# Designing a nanobody against a BYS1 domain protein

The target is a BYS1 domain protein from Lindgomycetaceae, possibly a single domain of it: MRLVAAISAIVAFSLASTAHAAFASVVNQCDTSVWITSTDSKTGPTTQIASTGIWSEALHFDPKTGIAITITTTKDGLWTAASTITYSYTINQASNLVYYDLDMKYGLNAAWTKGQLLVTTPYANCSSISWLHGVPPLDDRTQACQITDILLTLCAPE

The starting nanobody, numbered sequentially rather than by an antibody scheme: QVQLQESGGGLVQAGGSLRLSCAASGRTDGIRAMAWFRQTPGKEREFVAAINWDDDDTLYADSVKGRLTISRGNAKNTVSLQMNVLKPDDTAVYYCAALVQGARNIYDYWGQGTQVTVSS

Modelled complex:
């Protein structure tokens, strides 16, 4: 008498049911506030994030463009062309990949030079992005990982 | 994909006025904002004014508030910068810039600039 049936179908269903939404997040470890705006086909609202604060959005796909998360040191910095970090991602749903990138426009600001700008994922086999003192490395380029959380830490230790 | 052409620069005496214009052409349906910047030799480019394309909300640098006014121009895809009570410190090359919808959401398009010279 054995009642151990239908495990294989349950396993596929269980893997789907345990998945959490993946997020793009920004942690502000700088000494001052930053202002964050997420843009796809539409510009999202600008949010102030105090020192030690966290900002997040669920990863999403836009068929017209990648997703740009812009970070400035002033409230209106996006409009005034203040020193801007652009933390970007794109989802390829067919390949189950997220591509992520870091860029800086309008020159380096002293606010970005403490520690490093660091993009990480939970997977050790996926590449991080590390900008020591806000300076891009010589091999700076877009990275890829299976769809997962991506985290930018501003003014990260080291 | 977007071309910007400034006009209206020139020589003016202190206390005088000038009106700059910038016309955008090409793929203009993605414009989210247009702005004016200025630069003097040896200095970094400085923000002057911006106008939001959706609601016409405006933003000004503190140094120009009350004297300079950005507005949508009469022609389609045009912005103007009305410059009143000009000072010698306003002498600069003035650049028009466009913030266009896209993954970067930054000013990607810049004009060639127009010289404004304010004499004493």
């Amino acid at each position: 008498m054995r009642l151990v049936a239908a495990i294989s179908a349950i396993v596929a269903f269980s893997l789907a049911s345990t998945a959490h939404a993946a997020f793009a997040s920004v942690v502000n470890q700088c000494d001052t506030s930053v202002w964050i705006t997420s843009t796809d086909s539409k510009t999202g609202p600008t949010t102030q994030i105090a020192s030690t604060g966290i900002w997040s959005e669920a990863l999403h796909f836009d068929p017209k463009t990648g997703i740009a998360i812009t970070i400035t040191t002033t409230k209106d910095g996006l409009w005034t062309a203040a020193s801007t970090i652009t933390y970007s991602y794109t989802i390829n749903q067919a390949s189950n990949l997220v591509y992520y990138d870091l860029d800086m426009k309008y020159g380096l600001n002293a606010a970005w030079t403490k520690g490093q700008l660091l993009v990480t994922t939970p997977y050790a086999n996926c590449s991080s992005i590390s900008w020591l003192h806000g300076v891009p490395p010589l091999d700076d380029r877009t990275q890829a990982c299976q769809i997962t959380d991506i985290l930018l830490t501003l003014c990260a230790p080291e | 994909q977007v071309q910007l052409q400034e006009s209206g620069g020139g020589l003016v005496q202190a206390g005088g006025s000038l009106r700059l214009s910038c016309a955008a052409s090409g793929r203009t349906d993605g414009i989210r904002a247009m702005a004016w910047f200025r630069q003097t030799p040896g200095k970094e480019r400085e923000f002057v004014a911006a106008i939001n394309w959706d609601d016409d909300d405006t933003l000004y640098a503190d140094s120009v508030k009350g004297r300079l006014t950005i507005s949508r121009g009469n022609a389609k895809n045009t912005v103007s910068l009305q410059m009143n009570v000009l000072k010698p410190d306003d002498t600069a090359v003035y650049y028009c810039a466009a913030l266009v919808q896209g993954a970067r959401n930054i000013y990607d398009y810049w004009g060639q600039g127009t010289q404004v010279t304010v004499s004493s």

All structures and effects on binding described here are computed predictions, not measurements.

## The CDR loops and the target's Trp79

What happens with aspartate in place of the binder's Arg32, threonine in place of Ala33 and tyrosine in place of Ile106? In the starting design, the first template, Arg32 hydrogen-bonds to target Thr43, Ala33 touches target Trp79, and Ile106 rests on target Lys105 and Tyr106.

The combination is predicted to be neutral, and the template stays. Positions 33 and 106 keep their partners, while Asp32 only grazes the target, suggesting that the arginine's bond is dispensable.

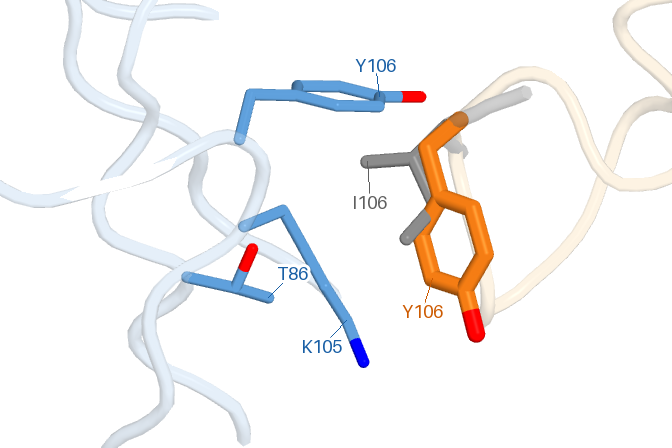
Tyrosine (orange, new) in place of Ile106 (gray, old), with target Thr86, Lys105 and Tyr106 (blue). Only one of the repeated predictions is pictured each time, with dashes for its possible hydrogen bonds; the text goes by what most predictions agree on, which may be fewer bonds.

What about leucine in place of Arg32, tyrosine in place of Ala33 and histidine in place of Leu59? The two CDR1 residues meet target Lys42, Thr43 and Trp79, and Leu59 in CDR2 lies against target Asp76.

The result is a large predicted loss. No reliable binding arrangement emerges, so contacts cannot explain it, though a ring at 33 might crowd target Trp79.

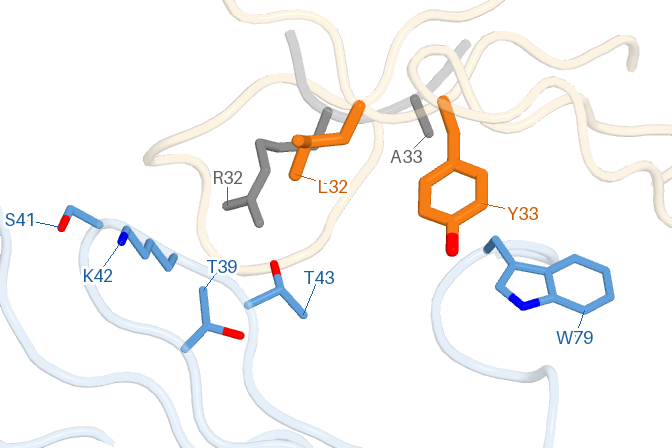
Leucine in place of Arg32 and tyrosine in place of Ala33, with target Lys42, Thr43 and Trp79.

How does a design fare with isoleucine in place of Ala50, valine in place of Leu99 and serine in place of Ala103? Ala50 in CDR2 grazes target Trp79. In CDR3, Leu99 leans on that ring and the Ala103 backbone hydrogen-bonds to target Thr65.

Predicted affinity falls sharply, and the binder's placement is uncertain. Branched isoleucine may be too bulky beside the tryptophan, but its effect is not isolated.

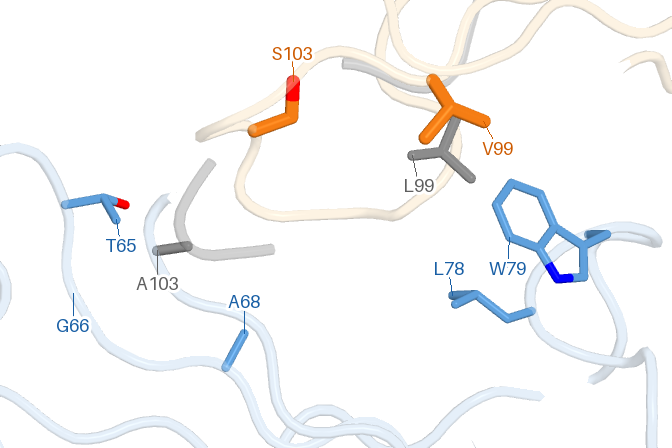
Serine in place of Ala103 and valine in place of Leu99, overlaid on the template's pose, with target Thr65, Gly66 and Trp79.

What follows from tyrosine in place of Leu59, serine in place of Gly102 and threonine in place of Tyr107? Leu59 touches target Asp76, and Gly102 skims target Thr65. Tyr107 in CDR3 lies against target Trp79 and Ala81 and hydrogen-bonds to the tryptophan's backbone.

These replacements are predicted to be strongly deleterious, with no dependable complex to inspect. Threonine is probably too short to do the work of the tyrosine's ring and hydroxyl.

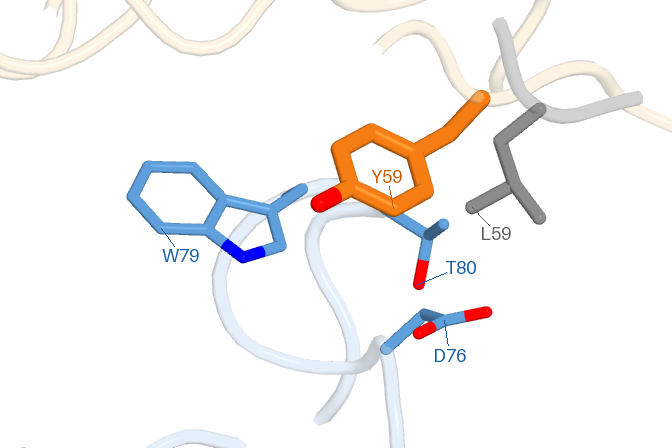
Tyrosine in place of Leu59, with target Asp76, Trp79 and Thr80.

## CDR3 and the target's Thr39, Thr65 and Lys105

What do valine in place of Ala33, tyrosine in place of Gly102 and proline in place of Asn105 do? Ala33 meets target Trp79, Gly102 skims target Thr65, and Asn105 hydrogen-bonds to target Thr39.

They are predicted to be harmless, but are not carried forward. Pro105 nestles against target Thr39, Ala68 and Thr70, Tyr102 only brushes target Lys64, and Val33 has no lasting contact. The new packing may offset the hydrogen bonds lost at binder positions 103 and 105.

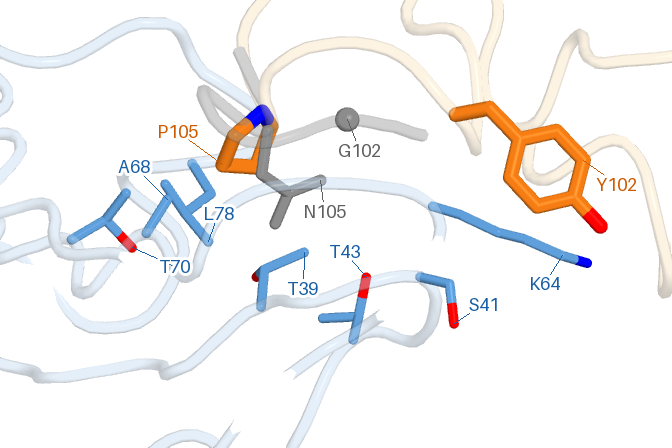
Proline in place of Asn105 and tyrosine in place of Gly102, with target Thr39, Lys64, Ala68 and Thr70.

What if the binder has tryptophan in place of Leu59, glutamate in place of Arg104 and valine in place of Tyr107? Leu59 touches target Asp76, Arg104 sits near the like charge of target Lys105, and Tyr107 holds target Trp79.

This design is expected to reduce affinity greatly, and its modelled position is unreliable. Any relief of charge repulsion may be outweighed by removing Tyr107 or enlarging residue 59.

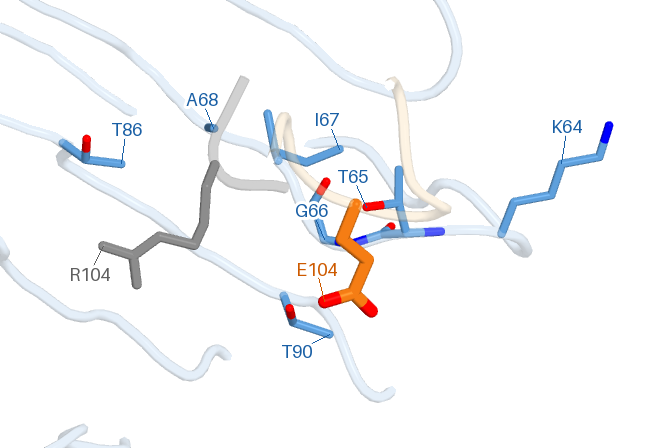
Glutamate in place of Arg104, overlaid on the template's pose, with target Thr65, Ala68 and Thr86.

How about arginine in place of Leu99, alanine in place of Gly102 and glutamine in place of Asn105? The old residues meet target Trp79, Thr65 (faintly) and Thr39, respectively.

Predicted affinity holds about level, and the template is unchanged. Arg99 hydrogen-bonds to the backbone of target Leu78, and the longer Gln105 bonds to target Thr39 and Thr43. Binder Ala103 loses its bond to target Thr65, so gains and losses may cancel.

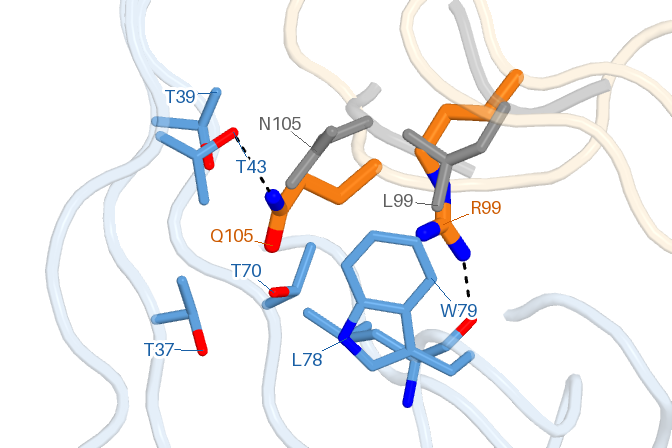
Glutamine in place of Asn105 and arginine in place of Leu99, with target Thr39, Thr43 and Leu78.

What comes of threonine in place of Gly102, aspartate in place of Ala103 and glycine in place of Tyr107? The first two sit by target Thr65, while Tyr107 engages target Trp79, Ala81 and Tyr106.

The set is predicted to be very harmful and yields no trustworthy arrangement. Stripping away the side chain at 107 is a plausible cause, although the other replacements could also distort the loop.

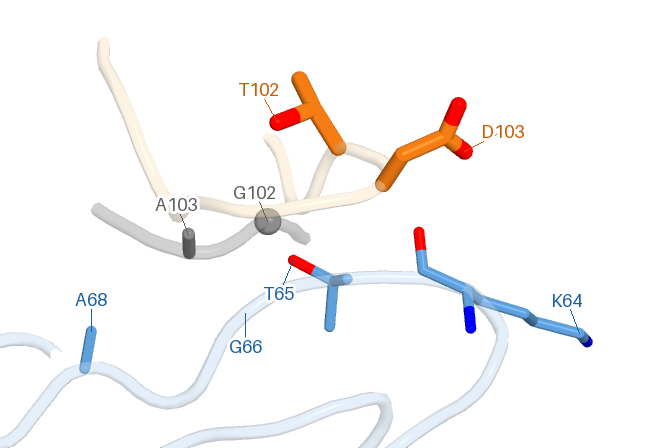
Aspartate in place of Ala103 and threonine in place of Gly102, overlaid on the template's pose, with target Lys64, Thr65 and Gly66.

What is the effect of valine in place of Leu99, aspartate in place of Arg104 and leucine in place of Ile106? Leu99 touches target Trp79, Arg104 lies near target Lys105, and Ile106 rests on target Lys105 and Tyr106.

There is a predicted gain, and this design becomes the template. Binder Asp104 and Asp108 both form salt bridges with target Lys105, and Leu106 adds contact with target Thr84, while Val99 loses steady contact. Turning repulsion into attraction probably helps, though the replacements cannot be credited separately.

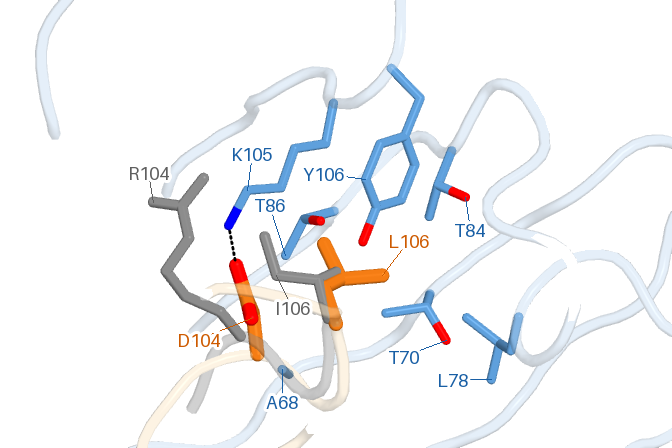
Leucine in place of Ile106 and aspartate in place of Arg104, with target Thr84, Lys105 and Tyr106.

## CDR1 and the target's Leu78

What does arginine in place of Ala33 do alone? In this template the alanine has no stable contact with the target.

Predicted affinity rises sharply, making this the new template. Arg33 lies against target Trp79 and hydrogen-bonds to the backbone of target Leu78, while the backbone of binder Tyr107 gains a bond to target Lys105. Arginine likely suits the site because its long, flexible chain can run along the ring and still reach a backbone carbonyl.

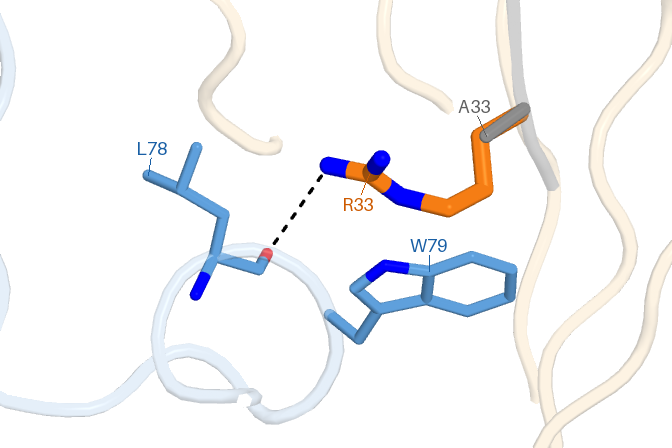
Arginine in place of Ala33, with target Leu78 and Trp79.

What about tryptophan in place of Arg32, phenylalanine in place of Arg33 and histidine in place of Tyr107? Arg32 hydrogen-bonds to target Asp40, Ser41 and Thr43, while Arg33 and Tyr107 both press on target Trp79 and bond to the nearby backbone.

A large predicted loss follows, with no credible placement. The new rings probably cannot reproduce the reach and hydrogen bonding of the old side chains.

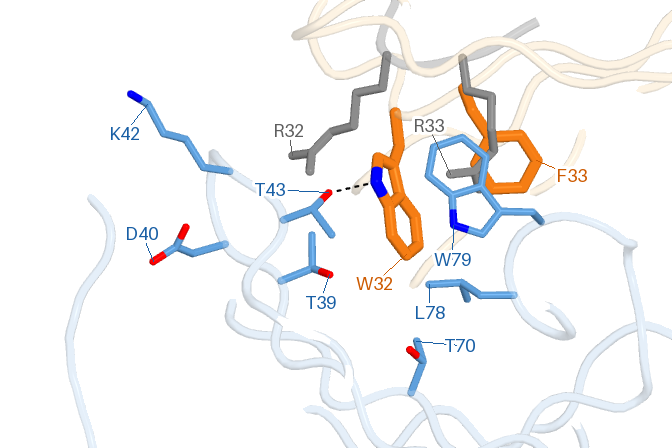
Tryptophan in place of Arg32 and phenylalanine in place of Arg33, with target Asp40, Thr43, Leu78 and Trp79.

## The middle of CDR3

How does glycine in place of Asp104 fare? In the current template the aspartate only brushes target Ala68, Thr70 and Thr86.

The replacement is predicted to be neutral and is not kept. Glycine also makes only faint contact, and binder Arg32 and Tyr107 lose some hydrogen bonds. A negative charge at 104 thus seems unnecessary here, so the earlier gain may owe more to removing arginine than to adding aspartate.

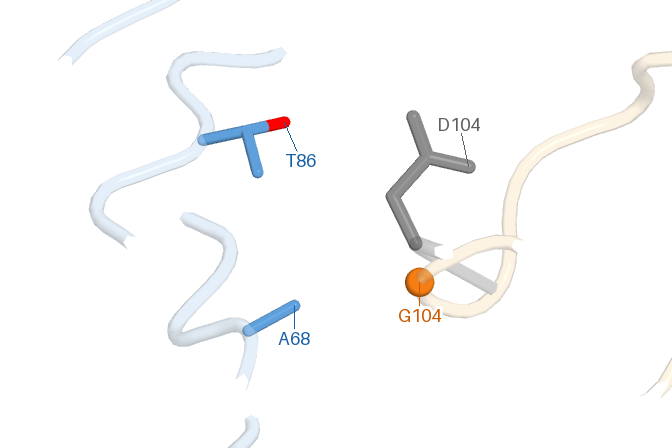
Glycine in place of Asp104, with target Ala68 and Thr86.

And aspartate in place of Gly102, which skims target Thr65?

Affinity is expected to change little, so the template stands. Asp102 makes only glancing contact with target Thr39, Asp40 and Thr65, and its carboxylate apparently finds no useful partner.

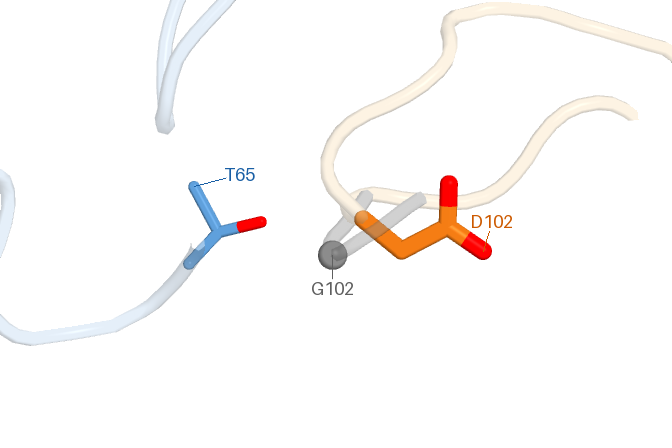
Aspartate in place of Gly102, with target Thr65.

What happens with glutamate in place of Arg32, tyrosine in place of Gly102 and glycine in place of Asp104? Arg32 bonds to target Asp40, Ser41 and Thr43, and the other two scarcely meet the target.

The combination is expected to enhance affinity and becomes the template. Tyr102 spreads over target Ser41, Lys64 and Thr65, and its backbone bonds to that threonine. Glu32 has no lasting contact, and binder Gln101 and Asn105 lose bonds to target Ser41 and Thr39. The ring's packing may explain the gain, but the same tyrosine made little contact in an earlier, neutral design. It may need a flexible Gly104 or the room left by Arg32.

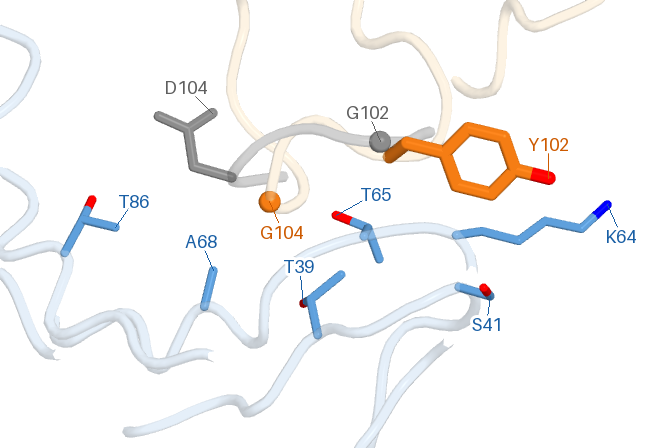
Tyrosine in place of Gly102 and glycine in place of Asp104, with target Ser41, Lys64, Thr65 and Ala68.

## The residues surrounding the target's Trp79

What does threonine in place of Tyr107 do by itself? The tyrosine contacts target Trp79, Ala81 and Tyr106 and hydrogen-bonds to the tryptophan's backbone.

It is predicted to be severely deleterious. Thr107 makes no stable contact, the binder shifts, and Tyr102 loses its packing, although new contacts form elsewhere. Tyr107 appears to anchor the loop, consistent with every earlier design that replaces it.

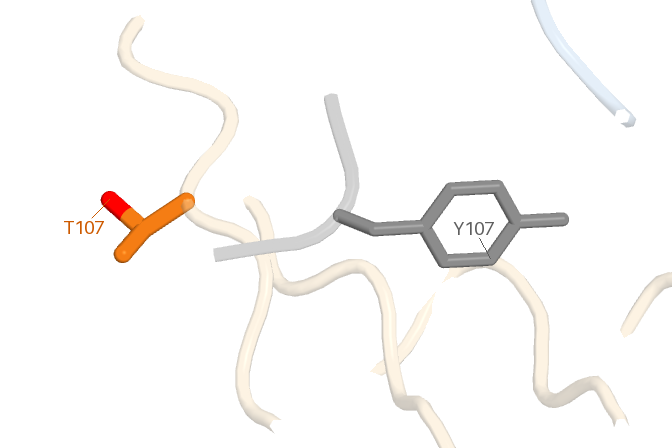
Threonine in place of Tyr107, with the old binder overlaid on the new pose and no target residue near enough to draw.

What results from valine in place of Arg33, glutamate in place of Tyr102 and asparagine in place of Gly104? Arg33 holds target Leu78 and Trp79, Tyr102 covers target Ser41, Lys64 and Thr65, and Gly104 grazes target Ala68.

Predicted affinity falls steeply. None of the new side chains engages the target firmly, though binder Asn105 regains its bond to target Thr39. Giving up both the arginine's reach and the tyrosine's broad surface is the likely cost.

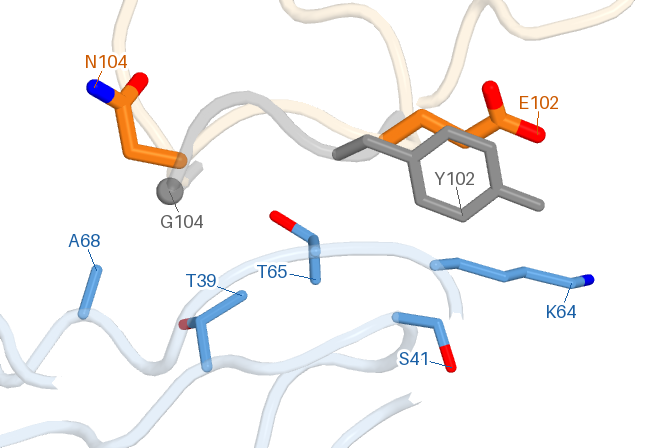
Glutamate in place of Tyr102 and asparagine in place of Gly104, with target Ser41, Lys64, Thr65 and Ala68.

What about isoleucine in place of Leu59, phenylalanine in place of Gly104 and histidine in place of Tyr107? Leu59 now touches target Asp76 and Trp79, Gly104 skims target Thr39, Ala68 and Thr70, and Tyr107 holds target Trp79.

The design is predicted to be highly harmful, and no binding arrangement can be trusted. Histidine likely falls short of the tyrosine's backbone partner, and phenylalanine may crowd the loop.

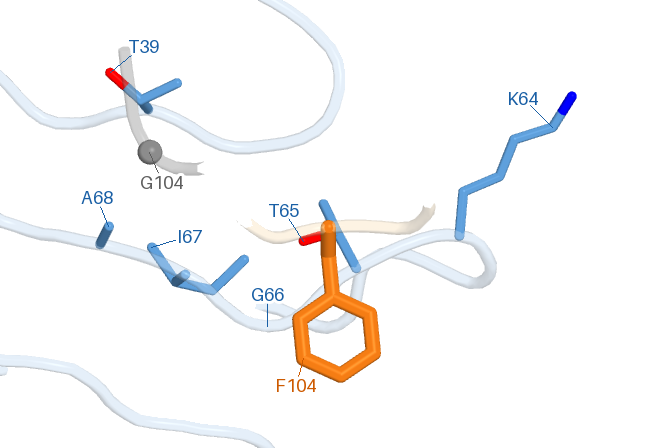
Phenylalanine in place of Gly104, overlaid on the template's pose, with target Thr39, Thr65 and Ala68.

How does the binder respond to arginine in place of Ala50, whose methyl group now sits against target Trp79?

The predicted loss is large. Arg50 hardly meets the tryptophan, binder Phe47 and Asn52 lose contact with it, and Arg33 loses its bond to target Leu78. A long side chain here seems to disrupt the pocket around the ring.

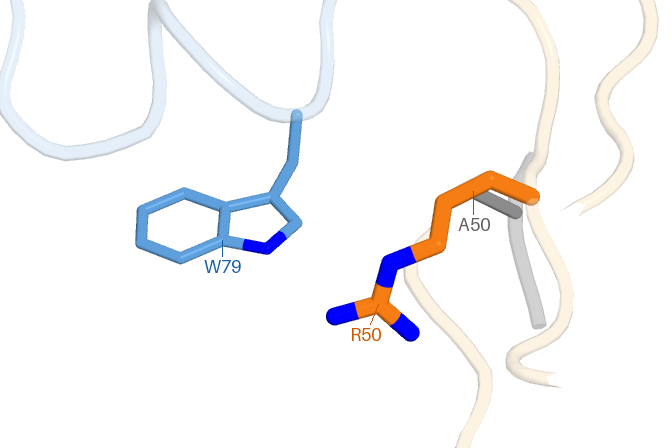
Arginine in place of Ala50, with target Trp79.

## The whole interface

The best design carries Glu32, Arg33, Val99, Tyr102, Gly104 and Leu106, with a confidently modelled interface and a large predicted gain over the start.

Its sequence: QVQLQESGGGLVQAGGSLRLSCAASGRTDGIERMAWFRQTPGKEREFVAAINWDDDDTLYADSVKGRLTISRGNAKNTVSLQMNVLKPDDTAVYYCAAVVQYAGNLYDYWGQGTQVTVSS

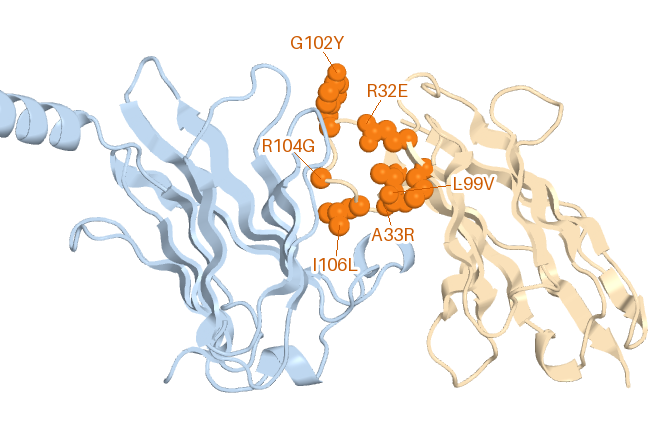
The final complex, with the target pale blue, the binder pale orange and side chains that differ from the start as orange spheres.

What does this target want from a binder? The predictions favor a close fit around target Trp79: tyrosine at binder position 107 and arginine at 33, each combining packing with a hydrogen bond to the target's backbone, and a small alanine at 50. Single replacements support all three. Binder Phe47, Asn52 and Leu59 complete the pocket, and Phe37 covers target Thr80 and Ala81, though none is tested alone.

On evidence from combined replacements, the predictions also favor Tyr102 together with Glu32 and Gly104, and a nonpolar Leu106 beside target Lys105, which pairs with the unchanged binder Asp108. They argue against replacing Tyr107 or adding bulk at 50 and, less certainly, against aromatic rings at 33 or a positive charge at 104.